# Shaping a nanobody against a bacterial glutaredoxin family protein

The nanobody covers a surface of this bacterial glutaredoxin family protein that centres on the C-terminal helix. It also takes in the N-terminal segment, a turn between two strands, and the loop after an earlier helix. The patch mixes nonpolar side chains with exposed backbone and a few charged groups.

Target sequence: MRMQWKLFVTRGCHLCELAEQVIRQAGLAAGAVETVEIGYDPELARRYGVRIPVLRLEPAGVELDWPFGADDVRRLHG

Starting nanobody: QVQLQESGGGLVQPGGSLRLSCAASGFTFSDYAMYWVRQAPEKGLEWVSTINYNNAKTYYADSVKGRFTVSRDNAKNTLYLQMNSLKPEDAAQYYCAKLFLYYDGPTEIYRGQGTQVTVSS

In silico complex, binder last:
Amino acid sequence: MRMQWKLFVTRGCHLCELAEQVIRQAGLAAGAVETVEIGYDPELARRYGVRIPVLRLEPAGVELDWPFGADDVRRLHG
Amino acid sequence: QVQLQESGGGLVQPGGSLRLSCAASGFTFSDYAMYWVRQAPEKGLEWVSTINYNNAKTYYADSVKGRFTVSRDNAKNTLYLQMNSLKPEDAAQYYCAKLFLYYDGPTEIYRGQGTQVTVSS
Repeated sequence: MRMQWKLFVTRGCHLCELAEQVIRQAGLAAGAVETVEIGYDPELARRYGVRIPVLRLEPAGVELDWPFGADDVRRLHG
Repeated sequence: QVQLQESGGGLVQPGGSLRLSCAASGFTFSDYAMYWVRQAPEKGLEWVSTINYNNAKTYYADSVKGRFTVSRDNAKNTLYLQMNSLKPEDAAQYYCAKLFLYYDGPTEIYRGQGTQVTVSS
């Protein structure tokens, strides 16, 4: 079983830039998190559009909605 | 020093119920999300359920939704999995798990020894 972090974002999202900094502070390497642009996907935009930035761990299904801190991320992975 | 001890497995008939427990020690249990995973013979680990660290939200694999319920008792440092309407495909070694990451490596799984669930008529 492989865990995959995904960060759901849109272009020009200032809060998404802050979320990336928080993720790095929590110890997740840049290559460990897949950035997913939602703006061109109607299903993702409907699910996440008013919630972004959202950090999700797959397949475990857990999501962190903004605002979240480095401690919130650490509490998911240790 | 993290220790996880699963219990409550056994043999049940299809449609039966079991409640699994996981006693946790060596970390501040209430601060962390906890996970149930399972492994059938000759298969890889499969994620089953997650409960968040402040007991606010639960998550389930599609194969167990509506039949399994995860819960936790932070005062007792114990994680639970209530399994109802068991099917033969649920037969597996069940593990409670905590995730961890030290450096810029991948997120890793720490699990106990597991408890066996067998479903047969």

All structures and binding effects described here are computed rather than measured. Numbering is sequential along each chain, not an antibody scheme.

In the starting model, the binder's Tyr32, Ala33, Tyr53, Leu99 and Leu101 gather around the target's C-terminal end. Its Trp47, Thr50 and Tyr59 meet the turn around target Ala60, while its Thr107 and Ile109 lie against the target's N-terminal segment. Each step makes one change to the parent, meaning the best design so far.

## 1. Thr50Asn

Replacing Thr50 in CDR2 with asparagine is expected to hurt badly. The threonine hydrogen-bonds to the backbone of target Ala60, whereas the variant cannot be placed reliably on the target. Asparagine can also form hydrogen bonds, but its different reach and shape may suit this turn poorly. Thr50 stays.

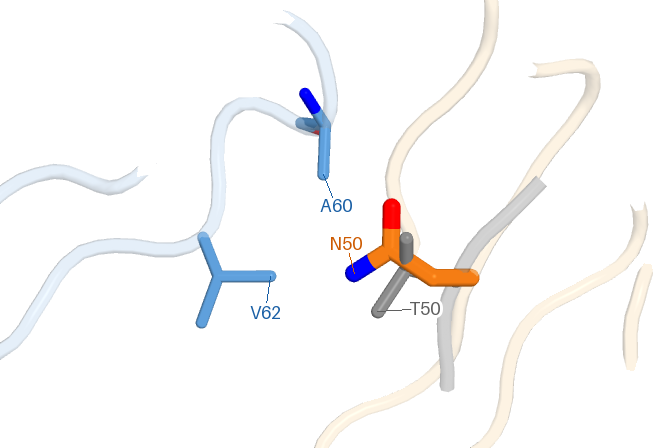
Thr50Asn beside target Ala60 and Val62, with the old side chain in gray, the new one in orange and target residues in blue. In every panel, a dashed line is a polar contact in that particular model; the description keeps to bonds found in a majority of the models.

## 2. Pro106Gly

Pro106Gly, in CDR3, is expected to help. The proline has no consistent contact with the target, and the glycine only grazes target Ala32. Binder Leu101 also stops resting against target Leu28, so the contacts do not explain the gain. Removing proline's rigid ring may let the loop settle more comfortably. Gly106 is carried forward.

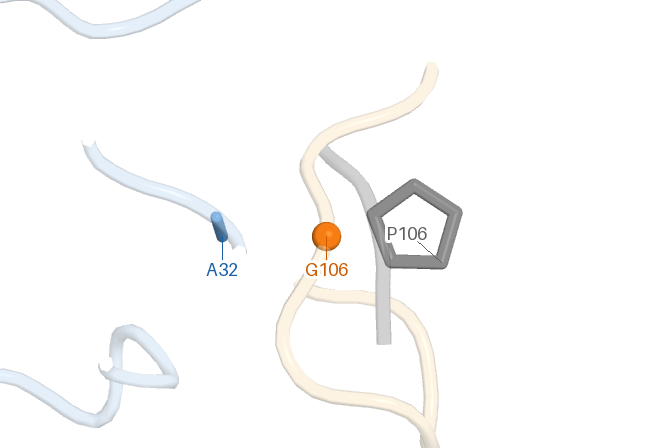
Pro106Gly, shown with target Ala32.

## 3. Gly105Ala

Next door in CDR3, Gly105Ala is expected to hurt. In the parent, Gly105 makes a backbone-to-backbone hydrogen bond with target Ala29. Alanine keeps no lasting contact, although binder Leu101 regains its packing against target Leu28. The bond may depend on a backbone conformation that glycine adopts more easily than other residues. The parent is unchanged.

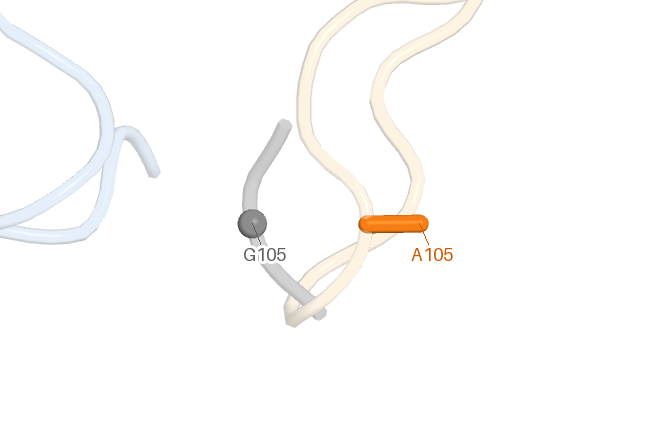
Gly105Ala, with the old binder overlaid on the new pose and no target residue near enough to draw.

## 4. Thr107Phe

A phenylalanine in place of CDR3 Thr107 is expected to hurt a great deal. Threonine sits against target Met3 and hydrogen-bonds to target Trp5, and with phenylalanine no convincing bound arrangement emerges. The ring has no hydrogen-bonding group and is probably too large for a spot that a compact, partly polar residue fits. Thr107 is kept.

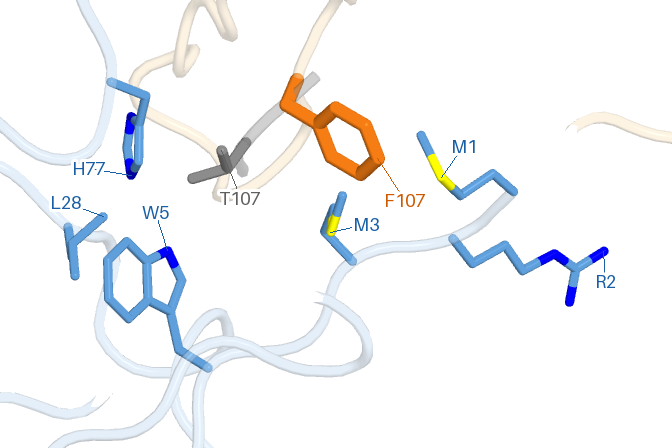
Thr107Phe among target Met1, Arg2, Met3, Trp5, Leu28 and His77.

## 5. Tyr59Gln

The CDR2 change Tyr59Gln is expected to hurt. Tyrosine lies across target Gly61 and Val62. Glutamine still touches Val62 and hydrogen-bonds to the backbone of target Val62 and Glu63. Elsewhere, binder Asp31 gains a backbone hydrogen bond to target Arg75, and binder Trp47 adds contacts with target Ala60 and Gly61.

A broad ring over this turn may be worth more than new polar bonds, which must compete with water. The parent keeps Tyr59.

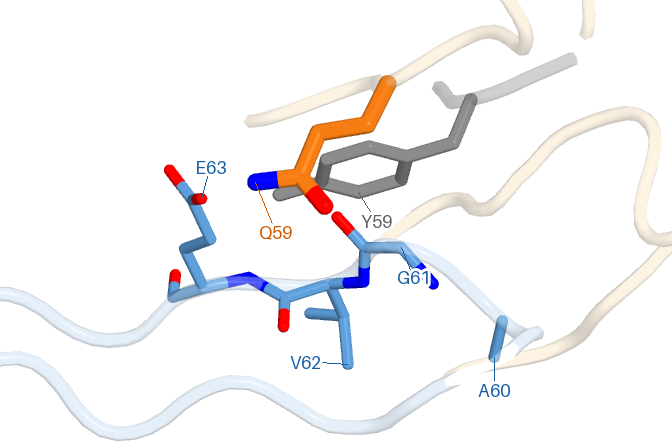
Tyr59Gln alongside target Ala60, Gly61, Val62 and Glu63.

## 6. Tyr53Gly

Cutting CDR2 Tyr53 back to glycine is expected to hurt severely. The tyrosine hydrogen-bonds to target Asp72 and leans on Arg75 and Leu76 of the same helix. The variant has no dependable pose. Glycine removes the surface that covers this part of the helix and may loosen the loop as well, so the change is dropped.

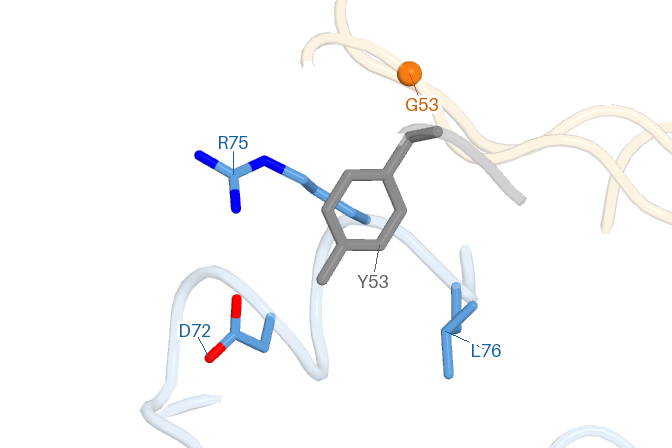
Tyr53Gly facing target Asp72, Arg75 and Leu76.

## 7. Tyr32Glu

In CDR1, Tyr32Glu is expected to hurt heavily. The parent's ring nestles against target Arg75 and the terminal Gly78, but the glutamate variant's position on the target is uncertain. An acid near arginine can look attractive, yet it probably cannot replace aromatic packing, and the target's terminal carboxylate may repel it. Tyr32 remains.

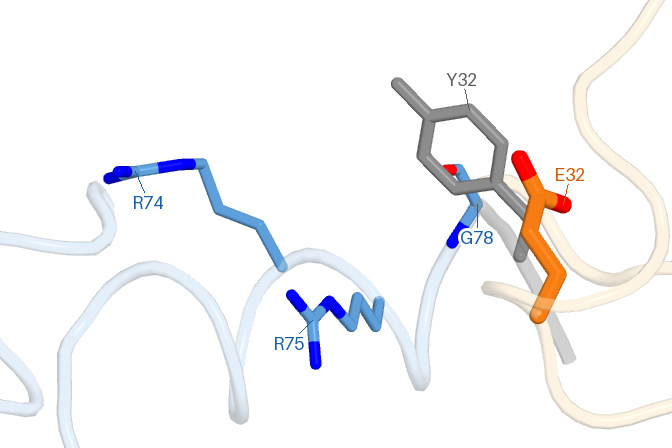
Tyr32Glu near target Arg74, Arg75 and Gly78.

## 8. Gly105Glu

Putting glutamate at CDR3 position 105 is expected to hurt. The backbone bond to target Ala29 disappears, and the new side chain finds no stable partner. Binder Trp47, Tyr59 and Leu101 pick up contacts with target Gly61, Glu63 and Leu28, respectively, without making up the difference. The resemblance to alanine suggests a problem of loop geometry more than charge. Gly105 stays.

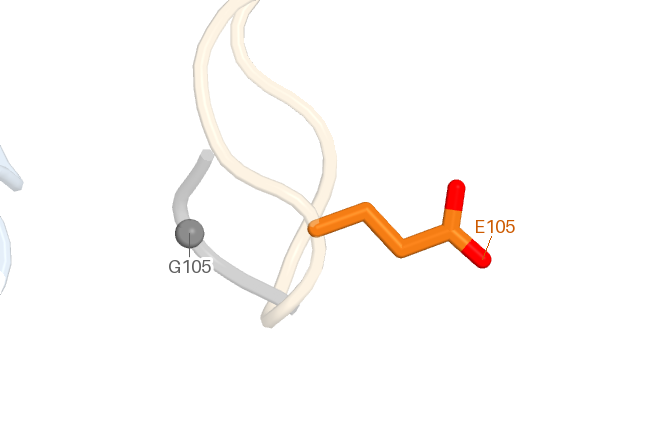
Gly105Glu, with the old binder superimposed on the new pose and no target residue within drawing range.

## 9. Gly105Tyr

Gly105Tyr is expected to hurt as well. Tyrosine offers plenty of surface for packing, but it makes no persistent contact with the target, and the backbone bond to target Ala29 is again lost. This CDR3 position seems to contribute through its main chain, leaving a ring little to do. The change is not kept.

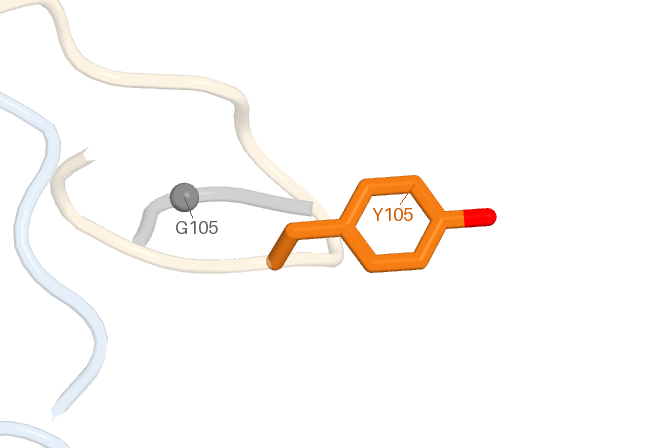
Gly105Tyr, with the old binder laid over the new pose and no target residue close enough to show.

## 10. Thr50Asn

Tried on the parent that now carries Gly106, Thr50Asn is expected to hurt. Here Thr50 only brushes target Ala60, and asparagine makes similarly faint contact with target Ala60 and Val62, which does little to explain the loss. The penalty is milder than in step 1, suggesting that the cost of a change depends on the rest of the binder. Threonine is retained.

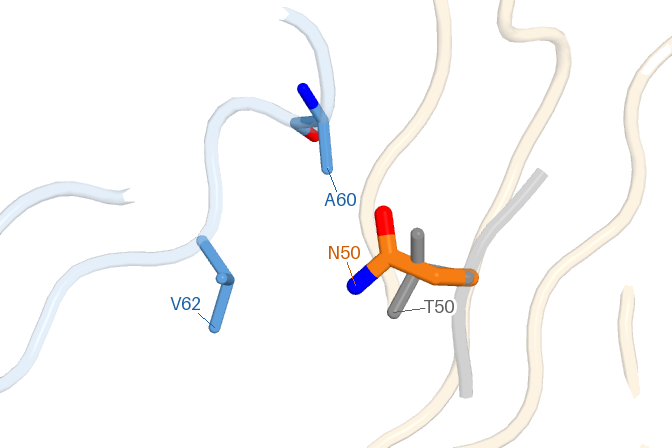
Thr50Asn next to target Ala60 and Val62.

## 11. Thr107Gly

Removing the side chain of CDR3 Thr107 is expected to hurt sharply. Glycine can reproduce neither the packing against target Met3 nor the side-chain hydrogen bond to target Trp5, and no trustworthy complex is predicted. Together with step 4, this suggests that the site needs something close to threonine in size and polarity. The parent stands.

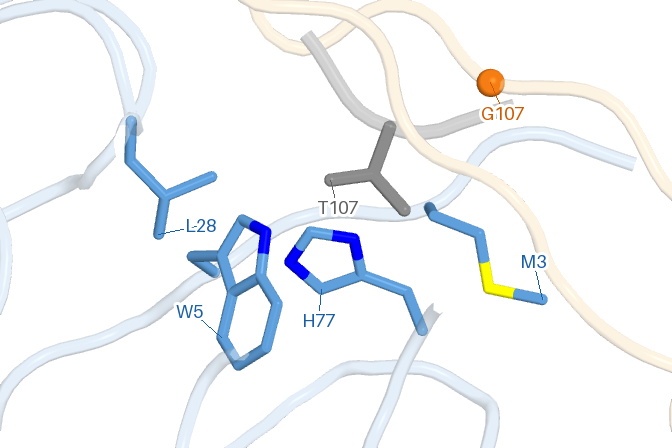
Thr107Gly with target Met3, Trp5, Leu28 and His77.

## 12. Tyr53Trp

Swapping Tyr53 for tryptophan is expected to make little difference. The hydrogen bond to target Asp72 gives way to packing, while contact with target Arg75 and Leu76 persists. Elsewhere, binder Glu108 gains a salt bridge to target Arg2. Set beside the glycine result, this implies that covering the helix matters more here than the tyrosine hydroxyl does. With no clear gain, Tyr53 stays.

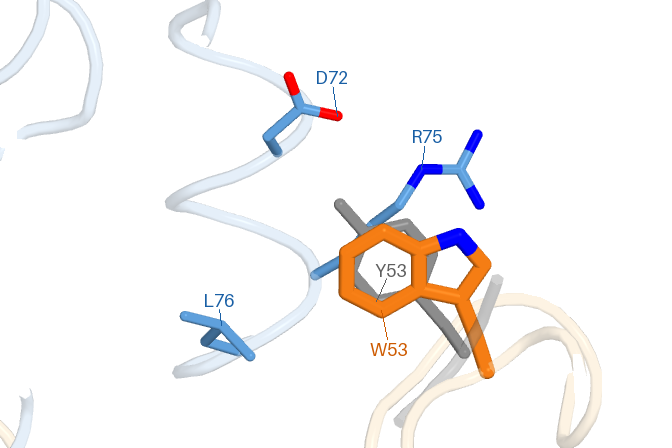
Tyr53Trp against target Asp72, Arg75 and Leu76.

## 13. Leu99Asp

Leu99Asp, near the start of CDR3, is expected to hurt greatly. Leucine fits against target Met3 and His77, spanning the two ends of the target chain, while the aspartate variant finds no reliable placement. The likely reason is that a charged group pays heavily to shed water in a spot suited to a hydrocarbon. Leu99 is kept.

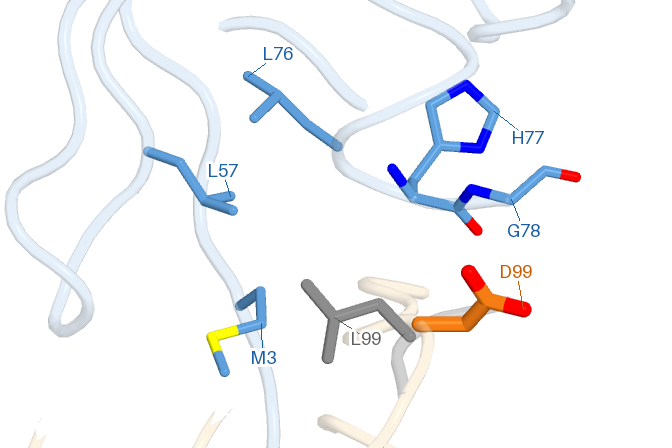
Leu99Asp, with the variant overlaid on the earlier design's pose beside target Met3, Leu57, Leu76, His77 and Gly78.

## 14. Tyr35Pro

Proline in place of Tyr35, at the end of CDR1, is expected to hurt badly. Tyrosine touches target Ala60 and hydrogen-bonds to the backbone of target Leu76. The variant yields no credible pose, so the loss cannot be pinned on those contacts. This position normally lies in a nanobody β-strand, which proline may distort because it lacks a backbone NH and restricts rotation. The change is discarded.

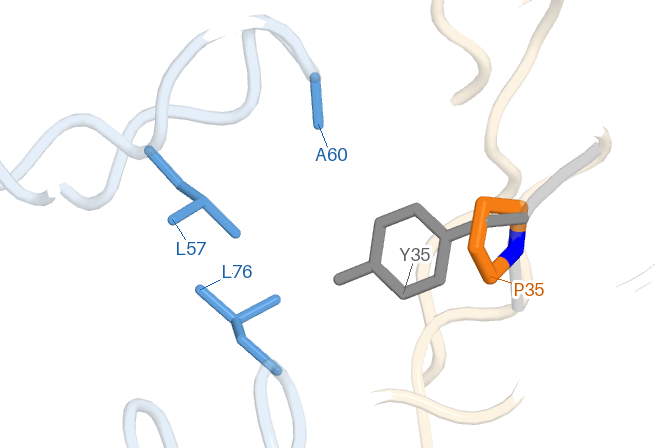
Tyr35Pro, with the variant placed on the earlier design's pose near target Leu57, Ala60 and Leu76.

## 15. Gly105Ser

A serine at CDR3 position 105 is expected to hurt. It loses the backbone bond to target Ala29 and holds no regular contact of its own. Binder Leu101 regains target Leu28, but binder Ile109 comes away from target Met1. Small, polar, acidic and aromatic replacements all fall short, which points to glycine's backbone freedom as the useful property. Gly105 remains.

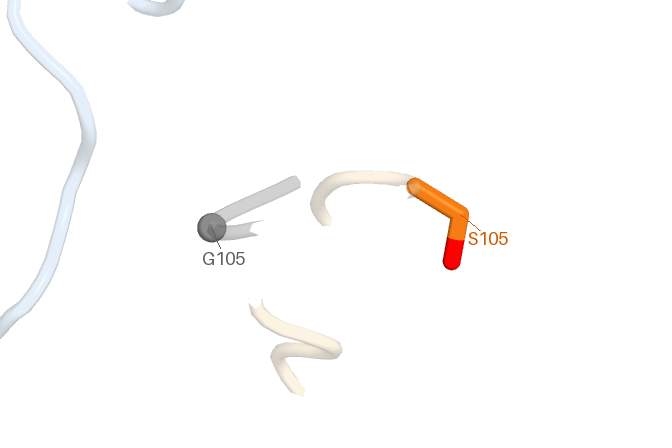
Gly105Ser, with the old binder aligned to the new pose and no target residue near enough to appear.

## 16. Asn52Trp

Changing CDR2 Asn52 to tryptophan is expected to help. Asparagine only skims target Val62 and Leu76, whereas tryptophan presses against target Leu64, Asp72, Arg75 and Leu76. The indole appears to fill underused space between the target's strand and helix.

Binder Asp31 also gains a backbone hydrogen bond to target Arg75, and binder Trp47 and Leu99 add packing against target Gly61 and Leu76, respectively. Binder Tyr53 loses its hydrogen bond to target Asp72, which already looks dispensable in step 12. Trp52 joins Gly106 in the parent.

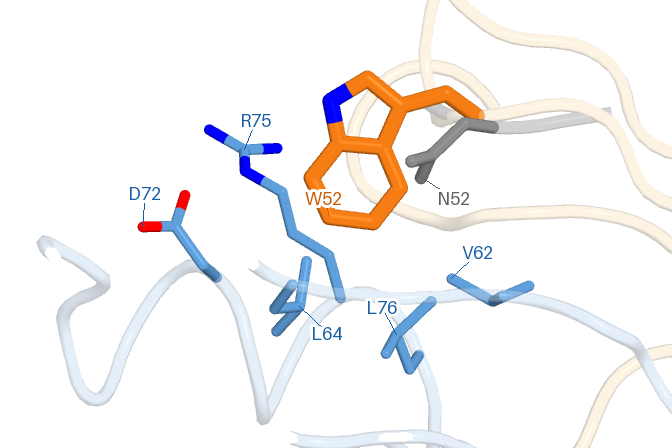
Asn52Trp amid target Val62, Leu64, Asp72, Arg75 and Leu76.

## 17. Tyr35Leu

In CDR1, Tyr35Leu is expected to help. Tyrosine's packing against target Ala60 and its bond to the backbone of target Leu76 give way to light contact with target Met3 and Ala60. Binder Ala33, Trp52 and Leu99 also lose packing against target Leu76, Asp72 and His77, respectively. The backbone bond from binder Gly105 to target Ala29, which comes and goes between models, is regained.

These contacts do not readily explain the improvement. A smaller side chain that still suits a strand may let the surrounding loops seat better. Leu35 is carried forward.

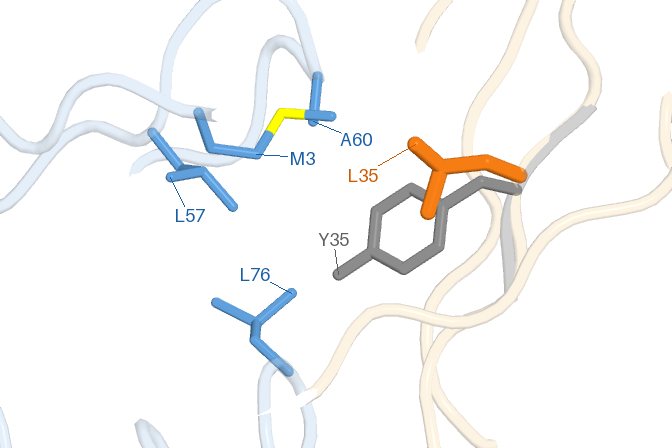
Tyr35Leu with target Met3, Leu57, Ala60 and Leu76.

## What this target wants from a binder

The best design of the series combines Tyr35Leu, Asn52Trp and Pro106Gly. It is predicted to bind far better than the starting nanobody, and its interface is modelled with confidence.

Final nanobody: QVQLQESGGGLVQPGGSLRLSCAASGFTFSDYAMLWVRQAPEKGLEWVSTIWYNNAKTYYADSVKGRFTVSRDNAKNTLYLQMNSLKPEDAAQYYCAKLFLYYDGGTEIYRGQGTQVTVSS

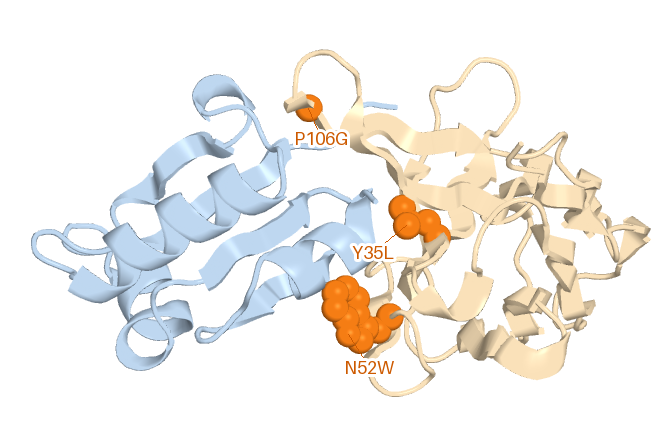
The final complex, with the target in pale blue, the binder in pale orange and the side chains that differ from the start as orange spheres.

At the target's C-terminal helix, the predictions favor broad aromatic and nonpolar cover. Binder Tyr32, Trp52 and Tyr53 surround target Arg75, with tryptophan an equal alternative at 53, while binder Trp52 and Leu99 cover target Leu76. Binder Ala33 and Leu101 add backbone hydrogen bonds to the helix. At the turn around target Ala60, the preferred binder residues are the compact Thr50 and the aromatic Tyr59, with framework Trp47 alongside.

Along the target's N-terminal segment, the models favor a small hydroxyl-bearing side chain at binder position 107, where threonine meets target Met3 and Trp5. Binder Asp104 and Glu108 form salt bridges with target Arg2, though no step tests them. Glycine is preferred at binder positions 105 and 106, probably for loop geometry, and leucine at 35 despite its light contact.

The predictions argue against acids at binder positions 32 and 99, proline at 35, amides at 50 and 59, glycine at 53, either glycine or a bulky ring at 107, and every side chain tried at 105.